# Nanobody mutations at the surface of a GIY-YIG domain protein

The target was a GIY-YIG domain-containing protein from Pseudomonadota. The site spanned a helical face, the neighbouring β-strands and a few loop residues. The binder was a 125-residue nanobody, numbered sequentially here rather than by an antibody scheme.

Target sequence: MSFFQHVVYKITFPNGKIYVGMDIGNPGHSIRYFGSWDRDLVSRDFTREQLADFTLRKQILFESNDKAEIARMESHFIRELRSNEPAIGYNQTHRGQPIPEPKDQ

Starting nanobody: EVQLVESGGGLVQPGGSLRLSCAASGVTLPIIYVGWFRQAPGKGREFVATHLNDGGIYRTNYADSVKGRFTISRDNAGNSVYLQMNSLRAEDTAVYYCLFLLDAYNYPPSSGTYWGQGTQVTVSS

This is the structural model for those sequences.
């Protein structure tokens, strides 16, 4: 069984909010990596008791060995899943802007 | 186990039409996001047409390059998704993949992300 390469992932929190991120670490890094979402934004929504027993679900949305493709797909899923809207997710509101594809000039 | 099967690809002349199908079997969780993506030779994968239906939120999106020519749809049961491709152009040549995202939060270790194996579309004289 091969390890995942670079990935785009979605985290779902116990309140139903989501976070979309990317992991460009070495193969297999994504097994243990659950994102670098903003602790302050998330902790405001939960009590200390809830954080003491905190279930996160991570889903791999897309896999590629091309870091540029991963960055572009991360931005796409942030927009499509609306994880940059505070009512829906924990991504910063400026995230999800399209990344221009390179052009031959 | 969920399995996706794409079909409907092939060789077609410019201006022609094709209908892609993606049939899911073994789905036991709600499907909250479906879509079609494509990968042209030497390029990364890009979205084509997508549909979000999550918690009463409904949105259909198309890539600018396909608006007015392509239409995403689903069957009555919701386990199959289609892409009607009209007025095909050479730049539509790609492997097309379907994607299903399921609402799997409460069902570990079940998977919630399913990509199809891809179907080739070639638009050439």
């Amino acid at each position: 069984m091969s390890f995942f390469q670079h990935v785009v992932y979605k985290i779902t929190f116990p309140n139903g909010k989501i976070y979309v991120g990317m992991d460009i670490g070495n193969p297999g890094h994504s097994i243990r990596y659950f994102g670098s979402w903003d602790r302050d934004l998330v902790s405001r929504d939960f009590t200390r008791e809830q954080l003491a027993d905190f279930t996160l679900r991570k889903q791999i949305l897309f896999e590629s060995n091309d870091k540029a493709e991963i960055a572009r797909m991360e931005s796409h899923f942030i927009r499509e899943l609306r994880s940059n809207e505070p009512a829906i997710g924990y991504n910063q509101t400026h995230r999800g802007q399209p990344i221009p594809e390179p052009k031959d000039q | 186990e969920v399995q996706l099967v794409e079909s409907g690809g092939g060789l077609v002349q410019p201006g022609g039409s094709l209908r892609l199908s993606c049939a899911a079997s073994g789905v036991t969780l709600p499907i909250i996001y479906v879509g079609w993506f494509r990968q042209a030779p030497g390029k990364g994968r890009e979205f084509v047409a997508t549909h979000l239906n999550d918690g009463g939120i409904y949105r259909t999106n198309y890539a600018d390059s396909v608006k007015g020519r392509f239409t995403i749809s689903r069957d009555n049961a919701g386990n199959s998704v289609y892409l009607q491709m009209n007025s095909l152009r050479a730049e539509d040549t790609a492997v097309y993949y379907c994607l299903f995202l399921l609402d799997a939060y409460n069902y570990p270790p079940s998977s919630g992300t399913y990509w199809g194996q891809g179907t080739q579309v070639t638009v050439s004289s």

Every structure and every effect on binding described here was a computational prediction, not a measurement.

The starting binder's framework lay against target Met73, His76 and Phe77, while its CDR1 and CDR2 reached Glu80 and Arg82. Its CDR3 ran along the target strand from Arg57 to Leu61. Each variant was built on the current lead, initially this design, and compared with it.

## 1. p.Tyr33Glu and p.Arg59Tyr

This variant scored far below the starting design. Binder Tyr33 in CDR1 had hydrogen-bonded to target Glu80 and rested against Leu81, while binder Arg59 in CDR2 had bonded to the target's Arg79 backbone. No reliable pose emerged. Adding negative charge and removing positive charge near Glu80 plausibly hurt, but neither mutation was isolated.

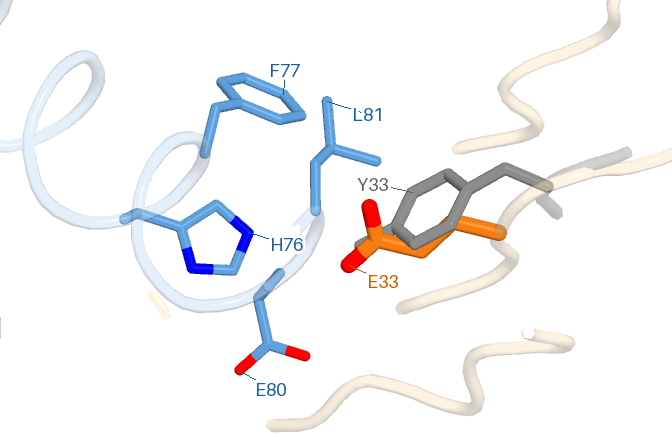
The p.Tyr33Glu mutation near His76, Phe77, Glu80 and Leu81, with the old side chain gray, the new one orange and target residues blue. In every panel, a dashed line is a polar contact in that particular model; the description keeps to bonds found in a majority of the models.

## 2. p.Gly112Leu

Leucine here came out far behind in the prediction. Binder Gly112 in CDR3 had made a backbone hydrogen bond to target Gln59, and the variant could not be placed with confidence. The position may have needed glycine's small size or backbone freedom.

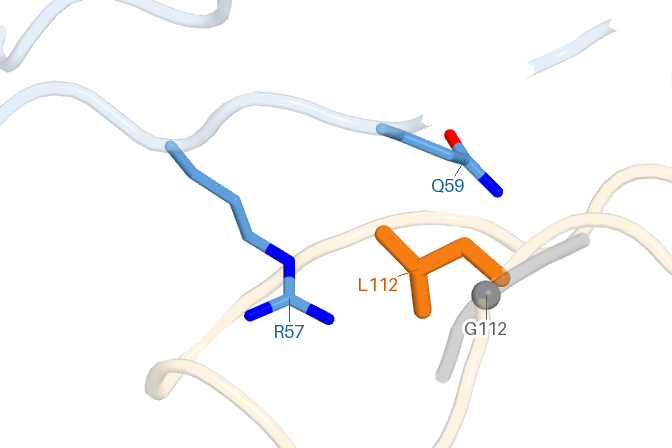
The p.Gly112Leu mutation beside target Arg57 and Gln59.

## 3. p.Leu52Asn and p.Ala104Ser

The pair scored above the starting design and became the current lead. In CDR2, Leu52 had only grazed the target, whereas Asn52 hydrogen-bonded to target Glu80. In CDR3, Ser104 kept alanine's backbone bond to target Arg57.

Binder Asp54 also gained a salt bridge to target Arg82, although Tyr33 lost its bond to Glu80. An amide donor seemed a good match for that carboxylate, but the credit could not be divided between the mutations.

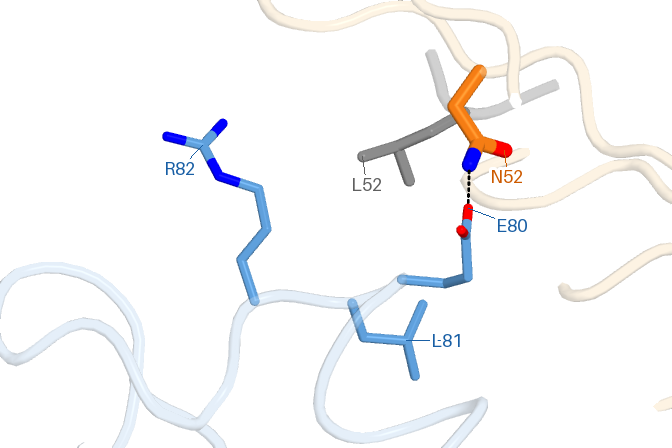
The p.Leu52Asn mutation near target Glu80, Leu81 and Arg82.

## 4. p.Thr113Asp

This variant fell far below the current lead. Binder Thr113 in CDR3 had hydrogen-bonded to target Gln59 and the Ile60 backbone while packing against Ile60 and Leu61. Aspartate gave no dependable pose, probably because it lacked threonine's donor hydroxyl and methyl group and put a charge against a greasy surface.

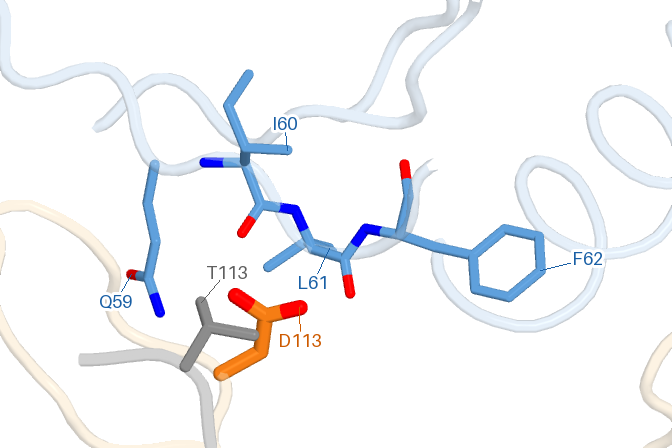
The p.Thr113Asp variant laid onto the earlier design's pose, with target Gln59, Ile60, Leu61 and Phe62.

## 5. p.Tyr107Ser

Serine came out ahead in the prediction and was carried forward. Tyr107 in CDR3 had engaged target Arg57 only through its backbone. Ser107 kept that bond and added a side-chain one, and binder Tyr105 gained a backbone bond to Arg57. Shedding the bulky ring may have helped the loop settle against the strand.

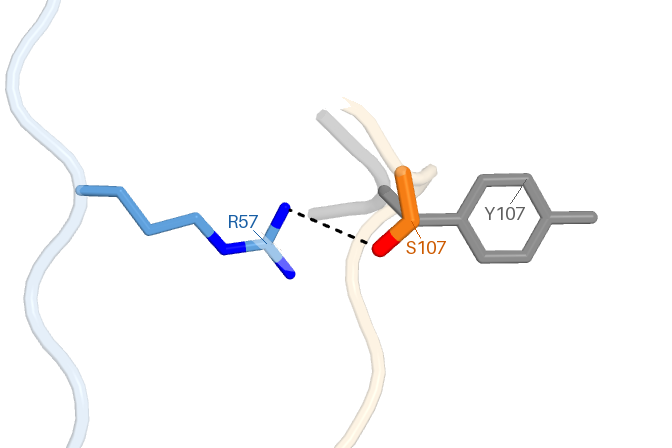
The p.Tyr107Ser mutation beside target Arg57.

## 6. p.Ile32Met

The methionine variant scored below the current lead. Ile32 in CDR1 had only brushed target Lys10, and Met32 made no lasting contact. So small a contact change did not explain the drop.

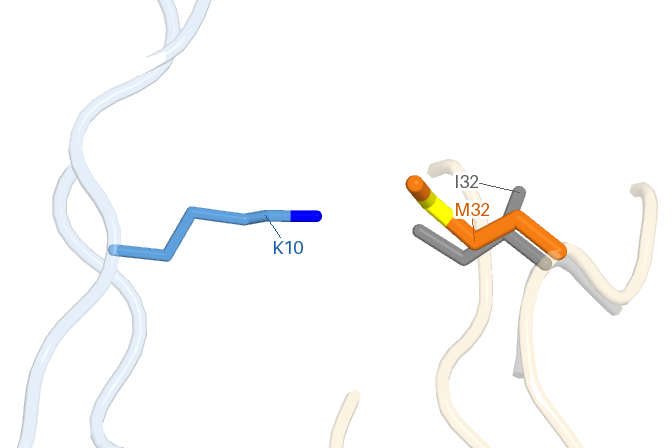
The p.Ile32Met mutation near target Lys10.

## 7. p.Leu101Asn

This mutation landed far behind in the prediction. Leu101 in CDR3 had nestled against target Leu61, Phe77 and Leu81, while asparagine reached only Leu61. Binder Thr50 also lost its bond to Glu80, and new contacts elsewhere did not compensate. A polar amide was probably a poor fit for this hydrophobic patch between strand and helix.

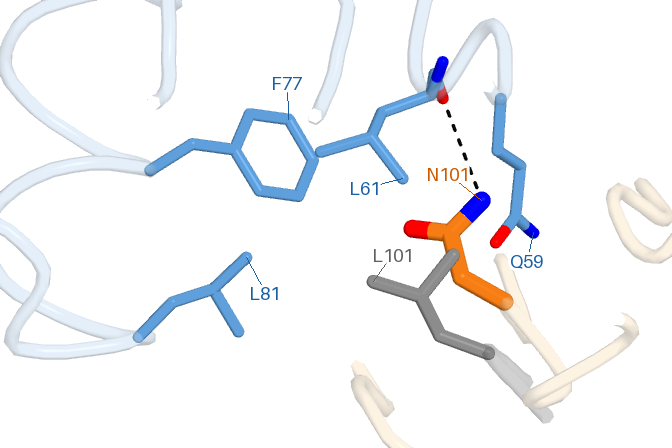
The p.Leu101Asn mutation among target Gln59, Leu61, Phe77 and Leu81.

## 8. p.Arg59Asn

Asparagine at this CDR2 position scored far below the current lead. By then, binder Arg59 formed a salt bridge with target Glu80 and bonded to its backbone, despite lying near the like-charged Arg82. Asn59 held no stable contact, and the Thr50 bond to Glu80 disappeared too. Arginine's reach and charge apparently outweighed any repulsion.

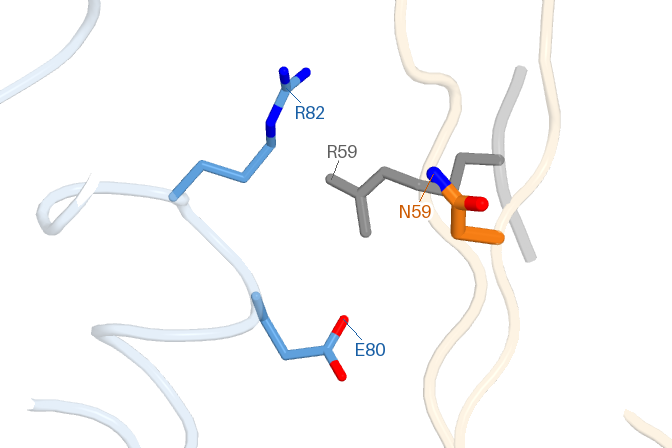
The p.Arg59Asn mutation near target Glu80 and Arg82.

## 9. p.Tyr105Asn

The variant came out behind the current lead. Tyr105 in CDR3 had lain across target Thr12, Phe13 and Arg57 and hydrogen-bonded to the Thr55 backbone. Asn105 touched and bonded to Thr12 alone. That new bond seemingly could not replace the ring's broad coverage.

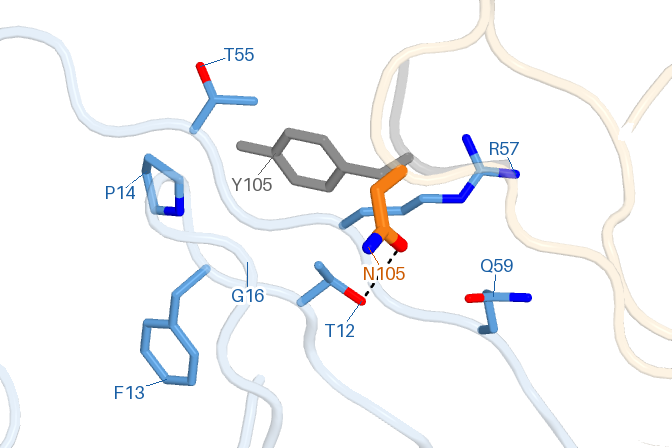
The p.Tyr105Asn mutation with target Thr12, Phe13, Thr55 and Arg57.

## 10. p.Pro109Glu

Glutamate scored above the current lead and took its place. Pro109 in CDR3 had made only glancing contact with target Arg57, and Glu109 had no consistent partner. Nearby, Ser104 gained a side-chain bond to Arg57, while Ser107's side-chain bond and Tyr105's backbone bond to it were lost. These contacts offered no clear explanation, though removing proline may have relaxed the loop.

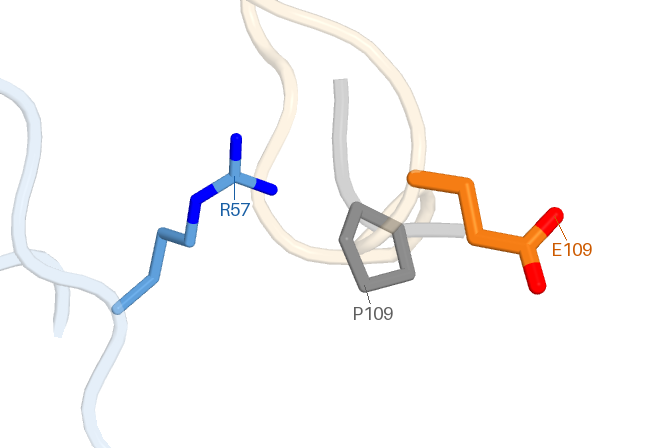
The p.Pro109Glu mutation near target Arg57.

## 11. p.Tyr33Phe and p.Tyr105Ala

Together these came out far behind in the prediction. In the current lead, Tyr33 hydrogen-bonded to target His76 and packed against Phe77, Glu80 and Leu81, while Tyr105 covered Thr12, Phe13 and Arg57. The variant removed a hydroxyl from the first and the ring from the second, and its binding mode was uncertain. Either loss could have contributed.

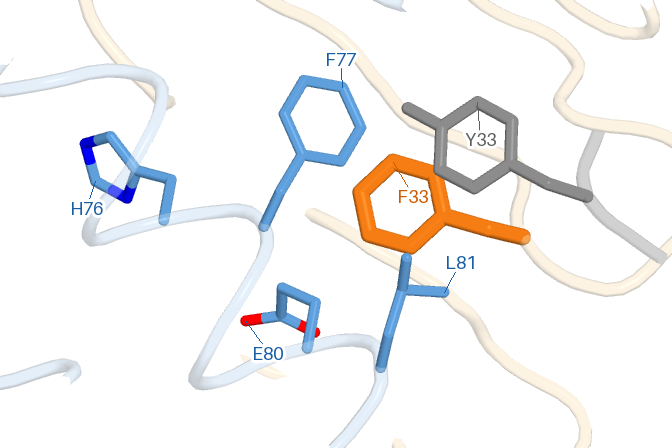
The p.Tyr33Phe mutation with target His76, Phe77, Glu80 and Leu81.

## 12. p.Tyr105Arg

Arginine scored below the current lead. It leaned on target Thr12 but lost tyrosine's contacts with Phe13, Thr55 and Arg57. Together with the asparagine result, this suggested that neither length nor polarity could substitute for a flat aromatic ring.

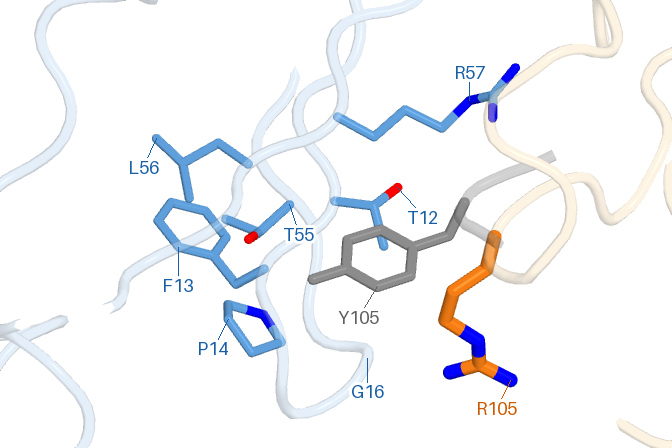
The p.Tyr105Arg mutation with target Thr12, Phe13, Thr55 and Arg57.

## 13. p.Tyr33Leu and p.Asp54Glu

This pair finished behind in the prediction. Leu33 still touched target Glu80 but gave up His76, Phe77 and Leu81. In CDR2, Glu54 lost aspartate's salt bridge to target Arg82 and merely skimmed Leu81. The binder's Arg59 also lost its salt bridge to Glu80. Both mutations shed contacts, so neither could be blamed alone.

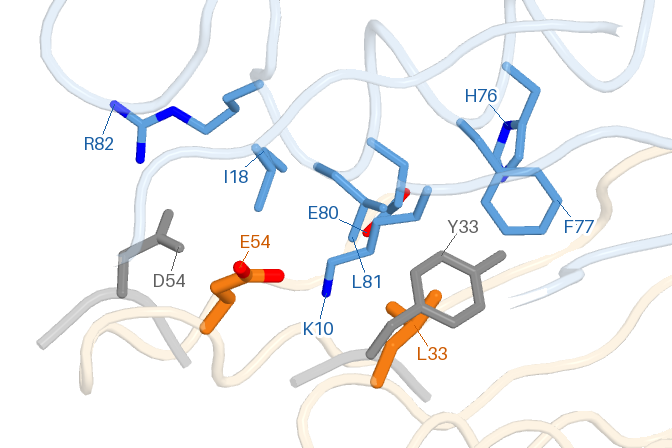
The p.Tyr33Leu and p.Asp54Glu mutations near target His76, Phe77, Glu80, Leu81 and Arg82.

## 14. p.Thr50Phe

The phenylalanine variant scored below the current lead. Thr50 in CDR2 had both packed against and hydrogen-bonded to target Glu80, and Phe50 kept only the packing. Binder Asn52 lost its bond to Glu80 as well, suggesting that the ring crowded the donors around the carboxylate.

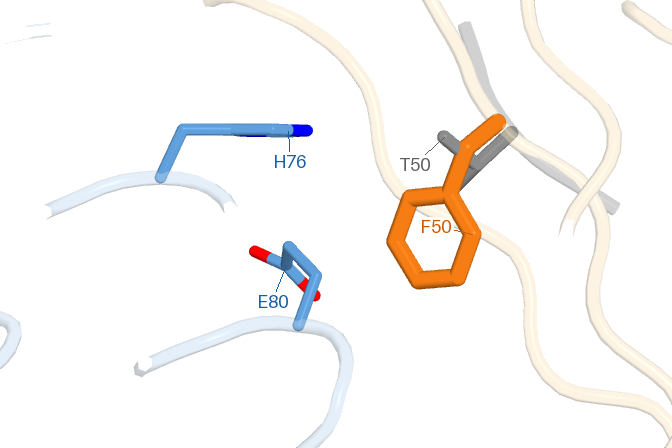
The p.Thr50Phe mutation beside target His76 and Glu80.

## 15. p.Tyr33Asp

Aspartate came out far behind, and no trustworthy pose was found. It removed the ring that had covered target Phe77 and Leu81 and the hydroxyl that had bonded to His76, and it introduced an acid near Glu80. Lost packing and charge repulsion were both likely causes.

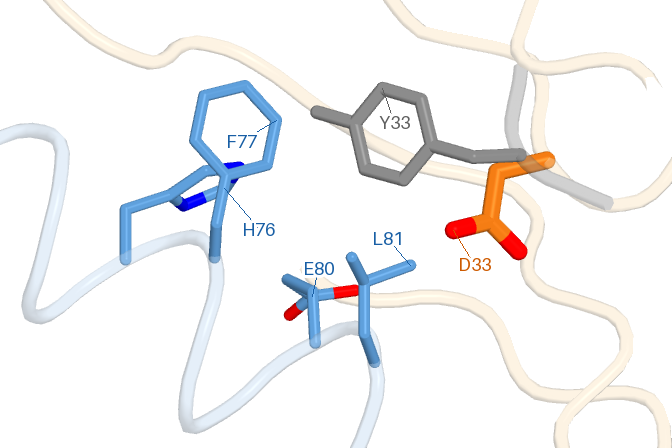
The p.Tyr33Asp variant laid onto the earlier design's pose, with target His76, Phe77, Glu80 and Leu81.

## 16. p.Ser107Ala

This variant scored about level with the current lead, which was retained. Alanine kept serine's backbone bond to target Arg57. The hydroxyl thus seemed dispensable in this background, and the earlier gain at this position may have come mainly from removing tyrosine's bulk.

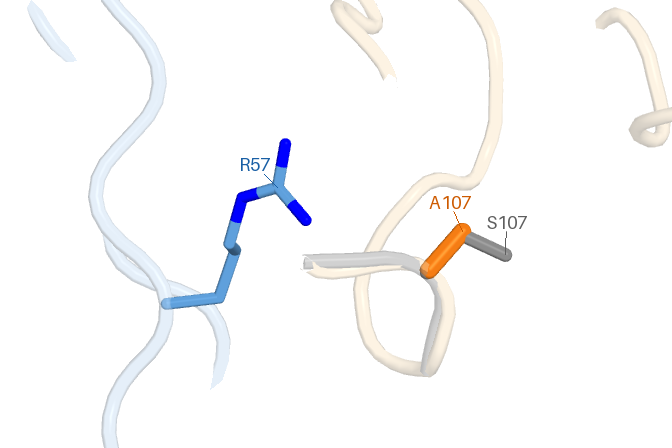
The p.Ser107Ala mutation beside target Arg57.

## What the predictions favored

The best design carried p.Leu52Asn, p.Ala104Ser, p.Tyr107Ser and p.Pro109Glu. It scored far above the start, although its predicted interface was only moderately confident.

Final nanobody: EVQLVESGGGLVQPGGSLRLSCAASGVTLPIIYVGWFRQAPGKGREFVATHNNDGGIYRTNYADSVKGRFTISRDNAGNSVYLQMNSLRAEDTAVYYCLFLLDSYNSPESSGTYWGQGTQVTVSS

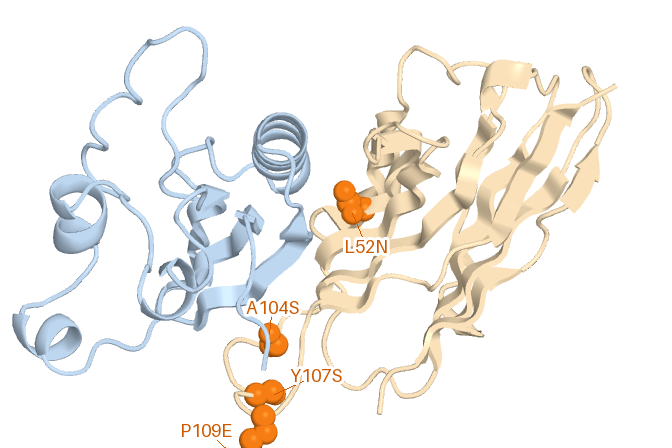
The whole final complex, with the target pale blue, the binder pale orange and side chains that differ from the start as orange spheres.

On the helical side, the predictions favored surrounding target Glu80 with hydrogen-bond donors at binder Thr50, Asn52 and Asn61, plus the positive charge of Arg59. Binder Asp54 paired with target Arg82. The hydrophobic patch of target Leu61, Phe77 and Leu81 suited a nonpolar Leu101, with Tyr33 covering its helical part. Framework Phe37, Phe47 and Trp115 supplied further packing but were never varied.

Along the target's Arg57 to Leu61 strand, the predictions favored backbone hydrogen bonding, with glycine at binder position 112, threonine at 113 and a small residue at 107. An aromatic Tyr105 best covered target Thr12 and Phe13, and glutamate beat proline at 109 for unclear reasons.

The changes to avoid, judging by predicted binding, were acids at binder positions 33 or 113, bulk at 50 or 112, a polar residue at 101, and loss of Arg59 or the Tyr105 ring.